# Reshaping a nanobody against a Panagrolimaus DJ-1/PfpI domain-containing protein

One valine stood out in the site on this DJ-1/PfpI domain-containing protein from Panagrolimaus. Set in a strand, it offered a nanobody both a side chain to pack against and a backbone to hydrogen-bond with.

Target sequence: MAPKVLVIAFKDVEDTELVVTVDVLRRAEIDVTVANLNDEEYFVCSRKTTIKAEALFKDILDKDFDAVIVPGTYKFYVKHLGIFCLLF

Starting nanobody: QVQLVESGGGLVQAGGSLRLSCAASGSTFGIAVYGWYRQAPGKERELVAAILTEPDPTYYADSVKGRFTISRDNAKNTVYLQMNSLKPEDTAVYYCAALPSFTGRSYWGQGTQVTVSS

Modelled complex:
């Protein structure tokens, strides 16, 4: 069963940190959902890339995920995969 | 493993202010999101405000924008909801919630009653 990961996007998220995080996880065959913290279909990154969110954060709070990632944090851990990704 | 205790609720006249507090204890290191929810009698529970743990962008429901402010005090492991310009429709039980990074399953407090009289 593929691990399920929530990636939380928001206004002024770092473009590279968001996209690289999603890309790496999906290359590892992880089930990734990108949810916008804001109640909008699109979000604008810090360098003005506009990205369409796959979900709204308000609609996914009762779902189970194996990990929740906030791009641009200094630390996060993945419960079952042993993946360690430091985004500074 | 996370326990949340809300406080600060009560009765207030319309136009007044209240500040809710949510004290978090236990294994709080891995919390990704704190949120405030409310549930009025006969209605579904709704997300009112949320704040990420670093960086700390925020979310507010349209019905509370400009009136409510969510904030955190990391030293005290406490999340606040400052509620200004209160209206009778803000009357509800307010719940604090925490979503950890590693399980994705929310923790909930017991709730605090806020009643706004006209």
């Amino acid at each position: 069963m593929a691990p399920k990961v929530l990636v939380i996007a928001f206004k002024d998220v770092e473009d590279t940190e968001l996209v690289v995080t999603v890309d790496v996880l999906r290359r590892a065959e992880i089930d990734v959902t990108v949810a916008n913290l804001n109640d909008e279909e699109y979000f604008v990154c810090s360098r003005k890339t506009t990205i369409k969110a796959e979900a709204l954060f308000k609609d996914i709070l009762d779902k189970d995920f194996d990990a929740v990632i906030v791009p641009g944090t200094y630390k996060f851990y993945v419960k079952h995969l042993g993946i360690f990704c430091l985004l500074f | 493993q996370v326990q949340l205790v809300e406080s600060g609720g009560g009765l207030v006249q319309a136009g007044g202010s209240l500040r809710l507090s949510c004290a978090a204890s236990g294994s709080t290191f891995g919390i990704a999101v704190y949120g405030w929810y409310r549930q009025a009698p006969g209605k579904e529970r709704e997300l009112v405000a949320a704040i990420l743990t670093e960086p700390d962008p925020t979310y507010y429901a349209d019905s509370v924008k400009g009136r409510f402010t969510i904030s955190r005090d990391n030293a005290k492991n406490t999340v606040y909801l400052q509620m200004n310009s209160l209206k009778p429709e803000d009357t509800a039980v307010y719940y604090c919630a925490a979503l950890p990074s590693f399980t994705g399953r929310s923790y909930w407090g017991q709730g605090t009653q806020v009643t706004v009289s006209s």

All structures and binding effects here were computed, and none was tested experimentally. Numbering runs sequentially along each chain rather than following an antibody scheme.

That valine, target Val68, paired backbones with binder Ser101 and touched binder Ala32 and Leu99. The nanobody's CDR2 loop covered a hydrophobic target patch around Phe10 and Leu37, while its framework met target Phe57, Lys58 and Leu61. Each variant was compared with the parent sequence, meaning the best design so far.

## Phe102Leu

Introducing Phe102Leu was predicted to leave binding about the same. This CDR3 phenylalanine only grazed target Asp66 and Ala67, and leucine grazed Asp66, so there was apparently little to lose. The parent sequence stayed.

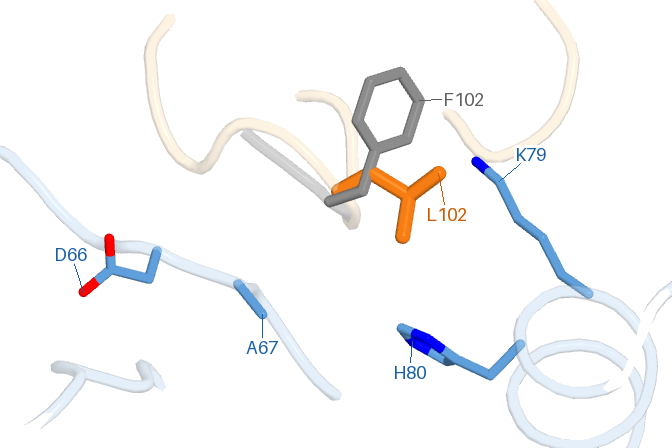
Phe102Leu, with the old side chain gray, the new one orange, and target Asp66, Ala67, Lys79 and His80 blue. These views use one predicted model apiece and draw its polar contacts as dashes; the text follows the consensus of the predictions, so the two can differ.

## Glu54Ser + Pro55Thr + Phe102Leu

With these replacements engineered in, the nanobody was an essentially unchanged partner in the prediction. In CDR2, Ser54 settled against target Thr73 while Thr55 drew back from target Phe10. In CDR3, Leu102 reached target His80. Gains and losses may have cancelled, and none of the replacements was kept.

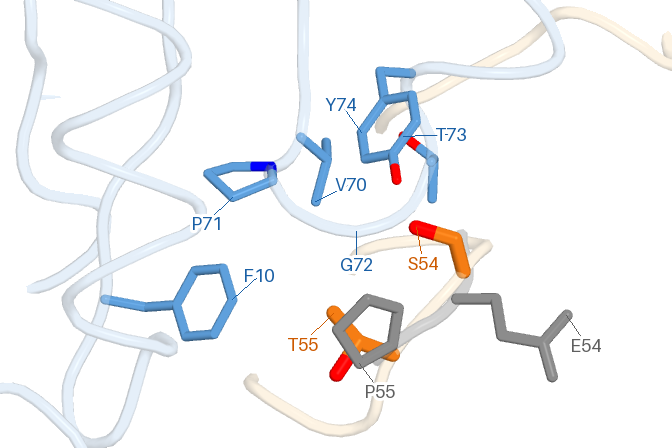
Pro55Thr and Glu54Ser beside target Phe10, Val70 and Thr73.

## Ser106Arg

Due to Ser106Arg, the modelled interaction was greatly reinforced. Serine in CDR3 had scarcely reached target Leu61. Arginine lay against it and hydrogen-bonded to the backbones of target Ile60 and Leu61. Its long stem and hydrogen-donating tip probably suited a loop offering both a hydrophobic surface and backbone carbonyls. Arg106 entered the parent sequence.

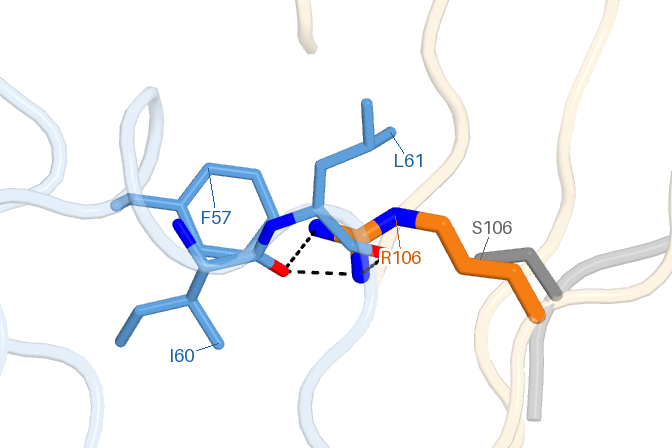
Ser106Arg with target Phe57, Ile60 and Leu61.

## Ser101Tyr + Arg106Lys

This variant's predicted affinity was lower than that of the parent sequence. Tyr101 kept the backbone pairing with target Val68 but lacked serine's side-chain hydrogen bond to it. Lys106 held target Leu61 but gave up Ile60. Either CDR3 loss could have mattered, and both replacements were dropped.

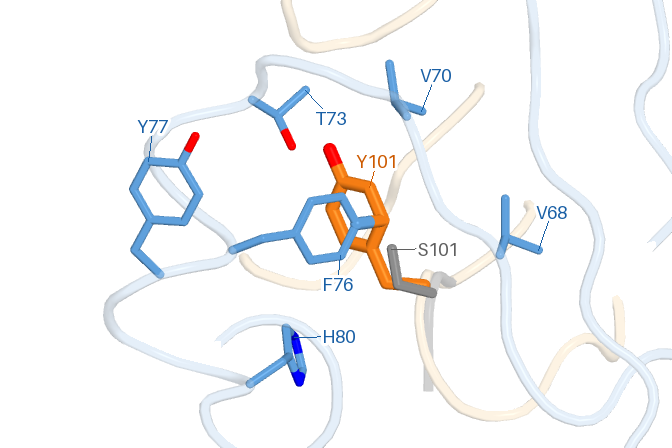
Ser101Tyr near target Val68, Val70 and Phe76.

## Arg106Trp

The binder bearing Arg106Trp was predicted to engage the target less tightly than the parent sequence. Tryptophan met target Phe57 and kept the Leu61 hydrogen bond, but lost the one to Ile60. Binder Leu99 and Trp108 also lost packing, suggesting that the bulky ring disturbed its neighbours. Arginine stayed.

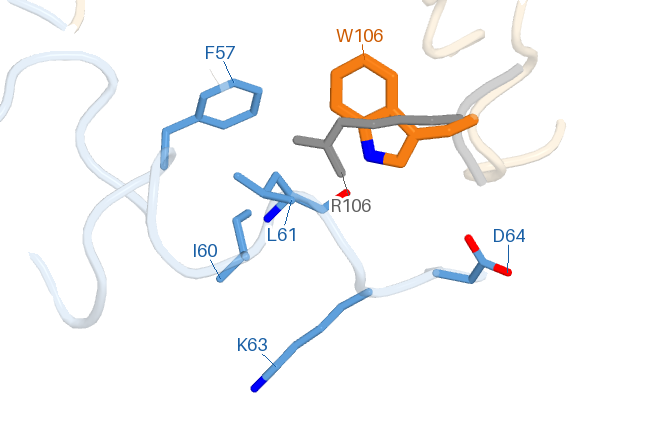
Arg106Trp beside target Phe57, Ile60 and Leu61.

## Phe29Leu + Leu99Tyr + Arg106Tyr

Introducing this trio sharply lowered predicted binding. In CDR1, Leu29 lost phenylalanine's contacts with target Phe76 and His80. In CDR3, Tyr99 left target Phe57 and Val68 for Leu61, and Tyr106 lacked the bond to target Ile60. No single loss could be blamed, and the set was discarded.

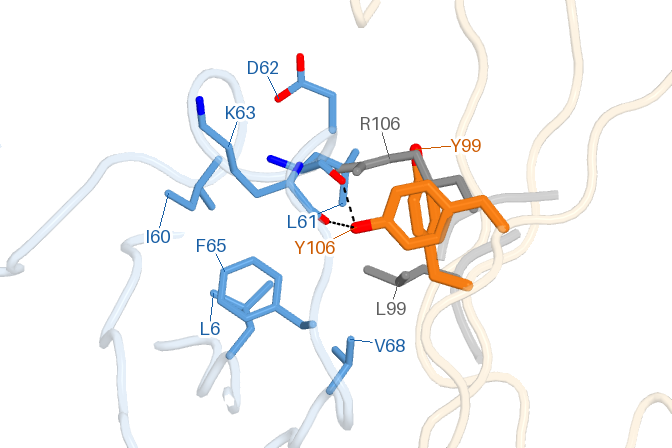
Arg106Tyr and Leu99Tyr with target Ile60, Leu61, Asp62 and Val68.

## Ser101Val + Thr103Arg + Gly104Tyr

Built with these CDR3 replacements, the nanobody was expected to be a far looser partner. Val101 lost the side-chain bond to target Val68, yet Arg103 and Tyr104 gained backbone bonds with target Asp66 and Phe65, respectively. The contacts did not explain so large a decline, and the parent sequence stood.

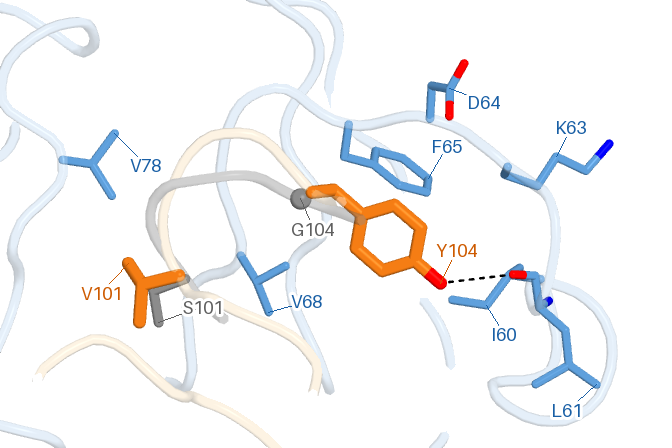
Gly104Tyr and Ser101Val near target Leu61, Asp64, Phe65 and Val68.

## Phe29Tyr + Pro55Val

Owing to this pair, the computed interaction was strengthened. Binder position 29 shifted from target Phe76 and His80 to Lys79, while Val55 preserved hydrophobic contact with target Phe10. Binder Glu54 and Phe102 also gained packing against target Thr73 and His80, so the benefit may have been partly indirect. Both replacements were carried forward.

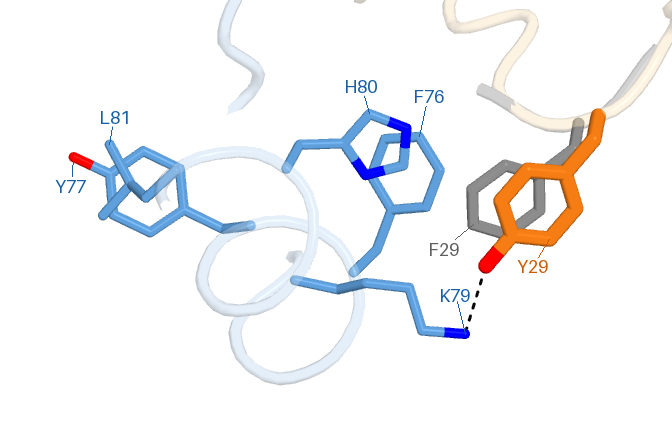
Phe29Tyr beside target Phe76, Lys79 and His80.

## Gly30Tyr + Leu52Trp + Gly104Phe

Predicted affinity was far lower for this variant, which enlarged a residue in each CDR. It could not be placed reliably on the target, so its contacts were unknown. Leu52 had nestled against target Ile8, Phe10 and Leu37, where tryptophan might not fit, but either glycine replacement could also have interfered. All were dropped.

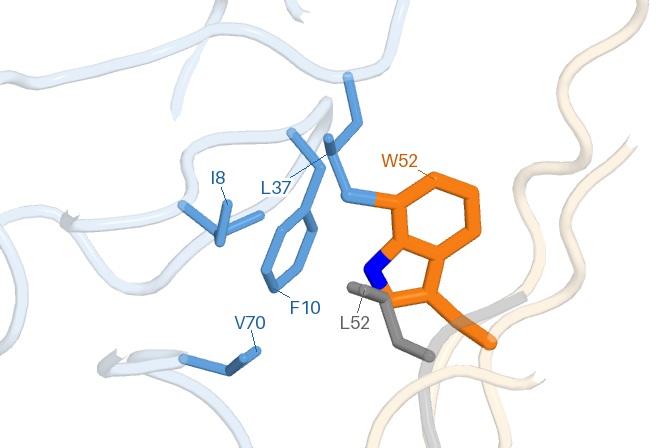
Leu52Trp with target Ile8, Phe10, Leu37 and Val70.

## Gly30Ser + Gly104Ala + Arg106Lys

The binder carrying these replacements engaged the modelled target much less tightly. Ser30 found no stable contact, Ala104 lost the backbone bond that glycine by then made with target Phe65, and Lys106 retained only its hydrogen bond to target Leu61. Even these modest changes apparently loosened CDR3, and they were not kept.

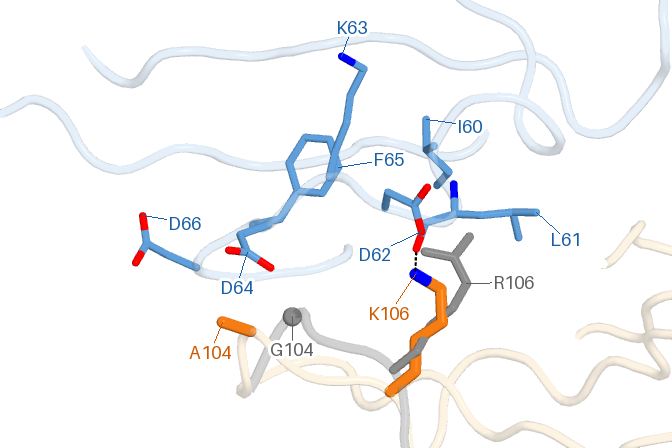
Arg106Lys and Gly104Ala near target Ile60, Leu61, Asp64 and Phe65.

## Thr58Met

Introducing Thr58Met left predicted binding essentially intact. Both side chains merely brushed target Leu37 and Asn38, suggesting a peripheral CDR2 position. Binder Ser101 lost its side-chain bond to target Val68 without evident cost. The parent sequence kept threonine.

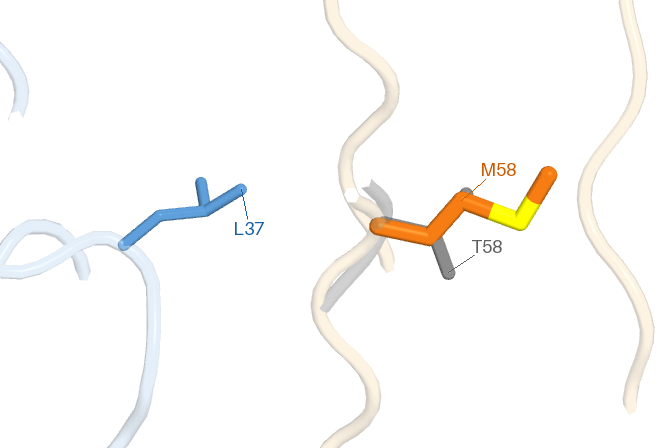
Thr58Met beside target Leu37.

## Tyr59Val

With Tyr59Val engineered into CDR2, the nanobody was predicted to be a looser partner. Tyrosine had spanned target Leu37, Asp39 and Lys58, whereas valine reached only Leu37, and binder Leu52 lost target Ile8. The ring's reach probably mattered, and tyrosine stayed.

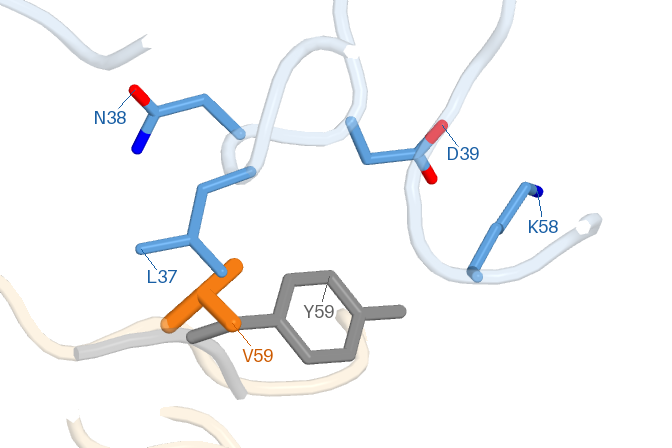
Tyr59Val with target Leu37, Asn38, Asp39 and Lys58.

## Ser101Asp + Gly104Val

Due to these replacements, the modelled interaction was severely undermined. Asp101 touched target Lys75 but, lacking a hydroxyl, no longer donated a side-chain bond to target Val68. Val104 exchanged the backbone bond with target Phe65 for packing against Asp64, and binder Arg106 lost its bond to target Ile60. The disruption seemed to spread along CDR3, and the pair was discarded.

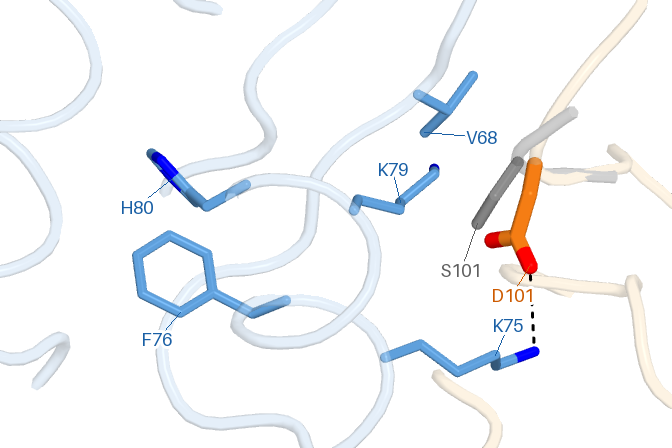
Ser101Asp near target Val68, Lys75 and Phe76.

## Glu54Gln + Ser101Pro

This variant had lower computed affinity than the parent sequence. Gln54 still rested on target Thr73. Pro101 lost the side-chain bond to target Val68 and moved from Phe76 to Tyr77. Proline's rigidity may have suited the loop poorly, despite new contacts from binder Tyr29 and Phe102. Neither replacement was retained.

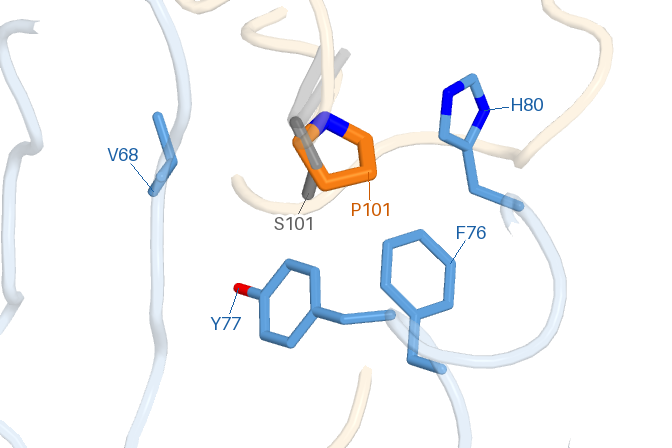
Ser101Pro beside target Val68, Phe76, Tyr77 and His80.

## Glu54Ser + Pro57Ala + Pro100Asp

The binder bearing this trio was predicted to engage the target more tightly than the parent sequence. In CDR2, Ser54 and Ala57 kept the existing contacts with target Thr73 and Phe10. In CDR3, Asp100 only skimmed target Val68, as proline had, and Gly104 lost its bond to target Phe65. The contacts left the gain unexplained, although removing prolines might have relaxed the loops. All three were adopted.

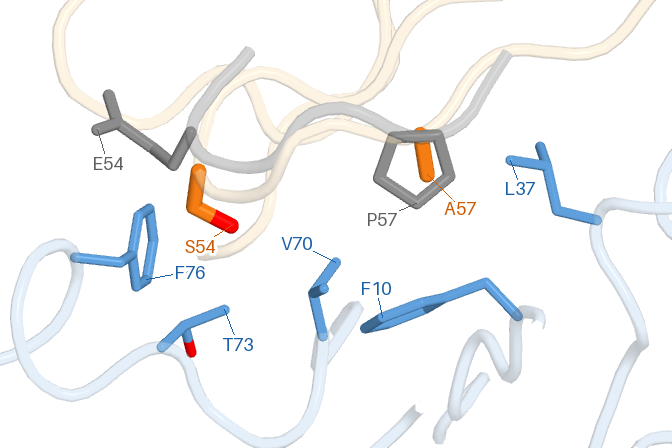
Glu54Ser and Pro57Ala with target Phe10, Leu37 and Thr73.

## Val55Gly + Phe102Leu

Introducing this pair lowered predicted binding. Without a side chain, Gly55 lost target Phe10, while Leu102 gave up target His80. Phe102Leu had been neutral earlier, but phenylalanine had not then packed against His80, so either replacement could have contributed here. Both were dropped.

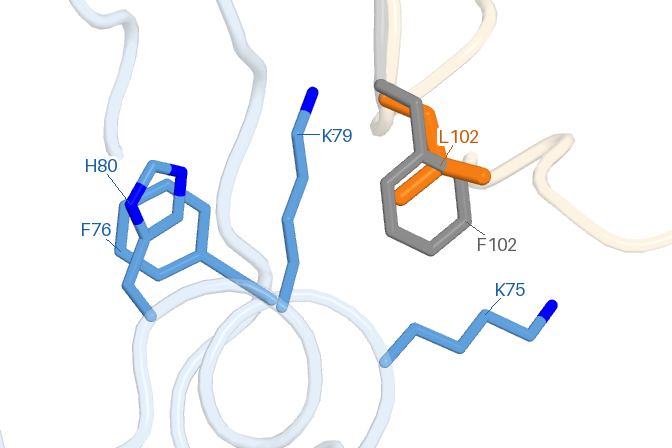
Phe102Leu near target Lys75, Phe76, Lys79 and His80.

## The resulting nanobody

The best design combined Phe29Tyr + Glu54Ser + Pro55Val + Pro57Ala + Pro100Asp + Ser106Arg. It was predicted to bind far better than the start, through a confidently modelled interface.

Final sequence: QVQLVESGGGLVQAGGSLRLSCAASGSTYGIAVYGWYRQAPGKERELVAAILTSVDATYYADSVKGRFTISRDNAKNTVYLQMNSLKPEDTAVYYCAALDSFTGRRYWGQGTQVTVSS

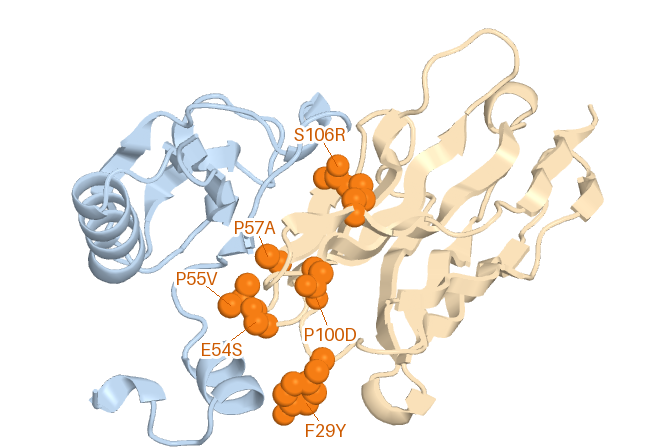
The whole final complex, with the target pale blue, the binder pale orange and side chains differing from the start as orange spheres.

## What this target wants from a binder

The predictions most clearly favored arginine at binder position 106, combining packing and backbone hydrogen bonding at target Leu61, and a broad tyrosine at 59, spanning target Leu37 and Lys58. The favored design also kept hydrophobic cover: binder Leu52, Val55 and Ala57 around target Phe10, binder Val33, Leu47 and Leu99 on target Phe57, and binder Tyr37 and Trp108 on target Leu61. Aromatic residues at binder 29 and 102 met target Lys79 and His80.

In CDR3, the predictions favored keeping a small, polar serine at 101, paired with target Val68, and glycine at 104. Every variant replacing either fared worse, though always alongside other replacements. The predictions also argued against exchanging binder Arg106 or shortening Tyr59 and, less certainly, against enlarging Leu52 or Leu99. Extra bulk and extra contacts did not by themselves mean tighter predicted binding.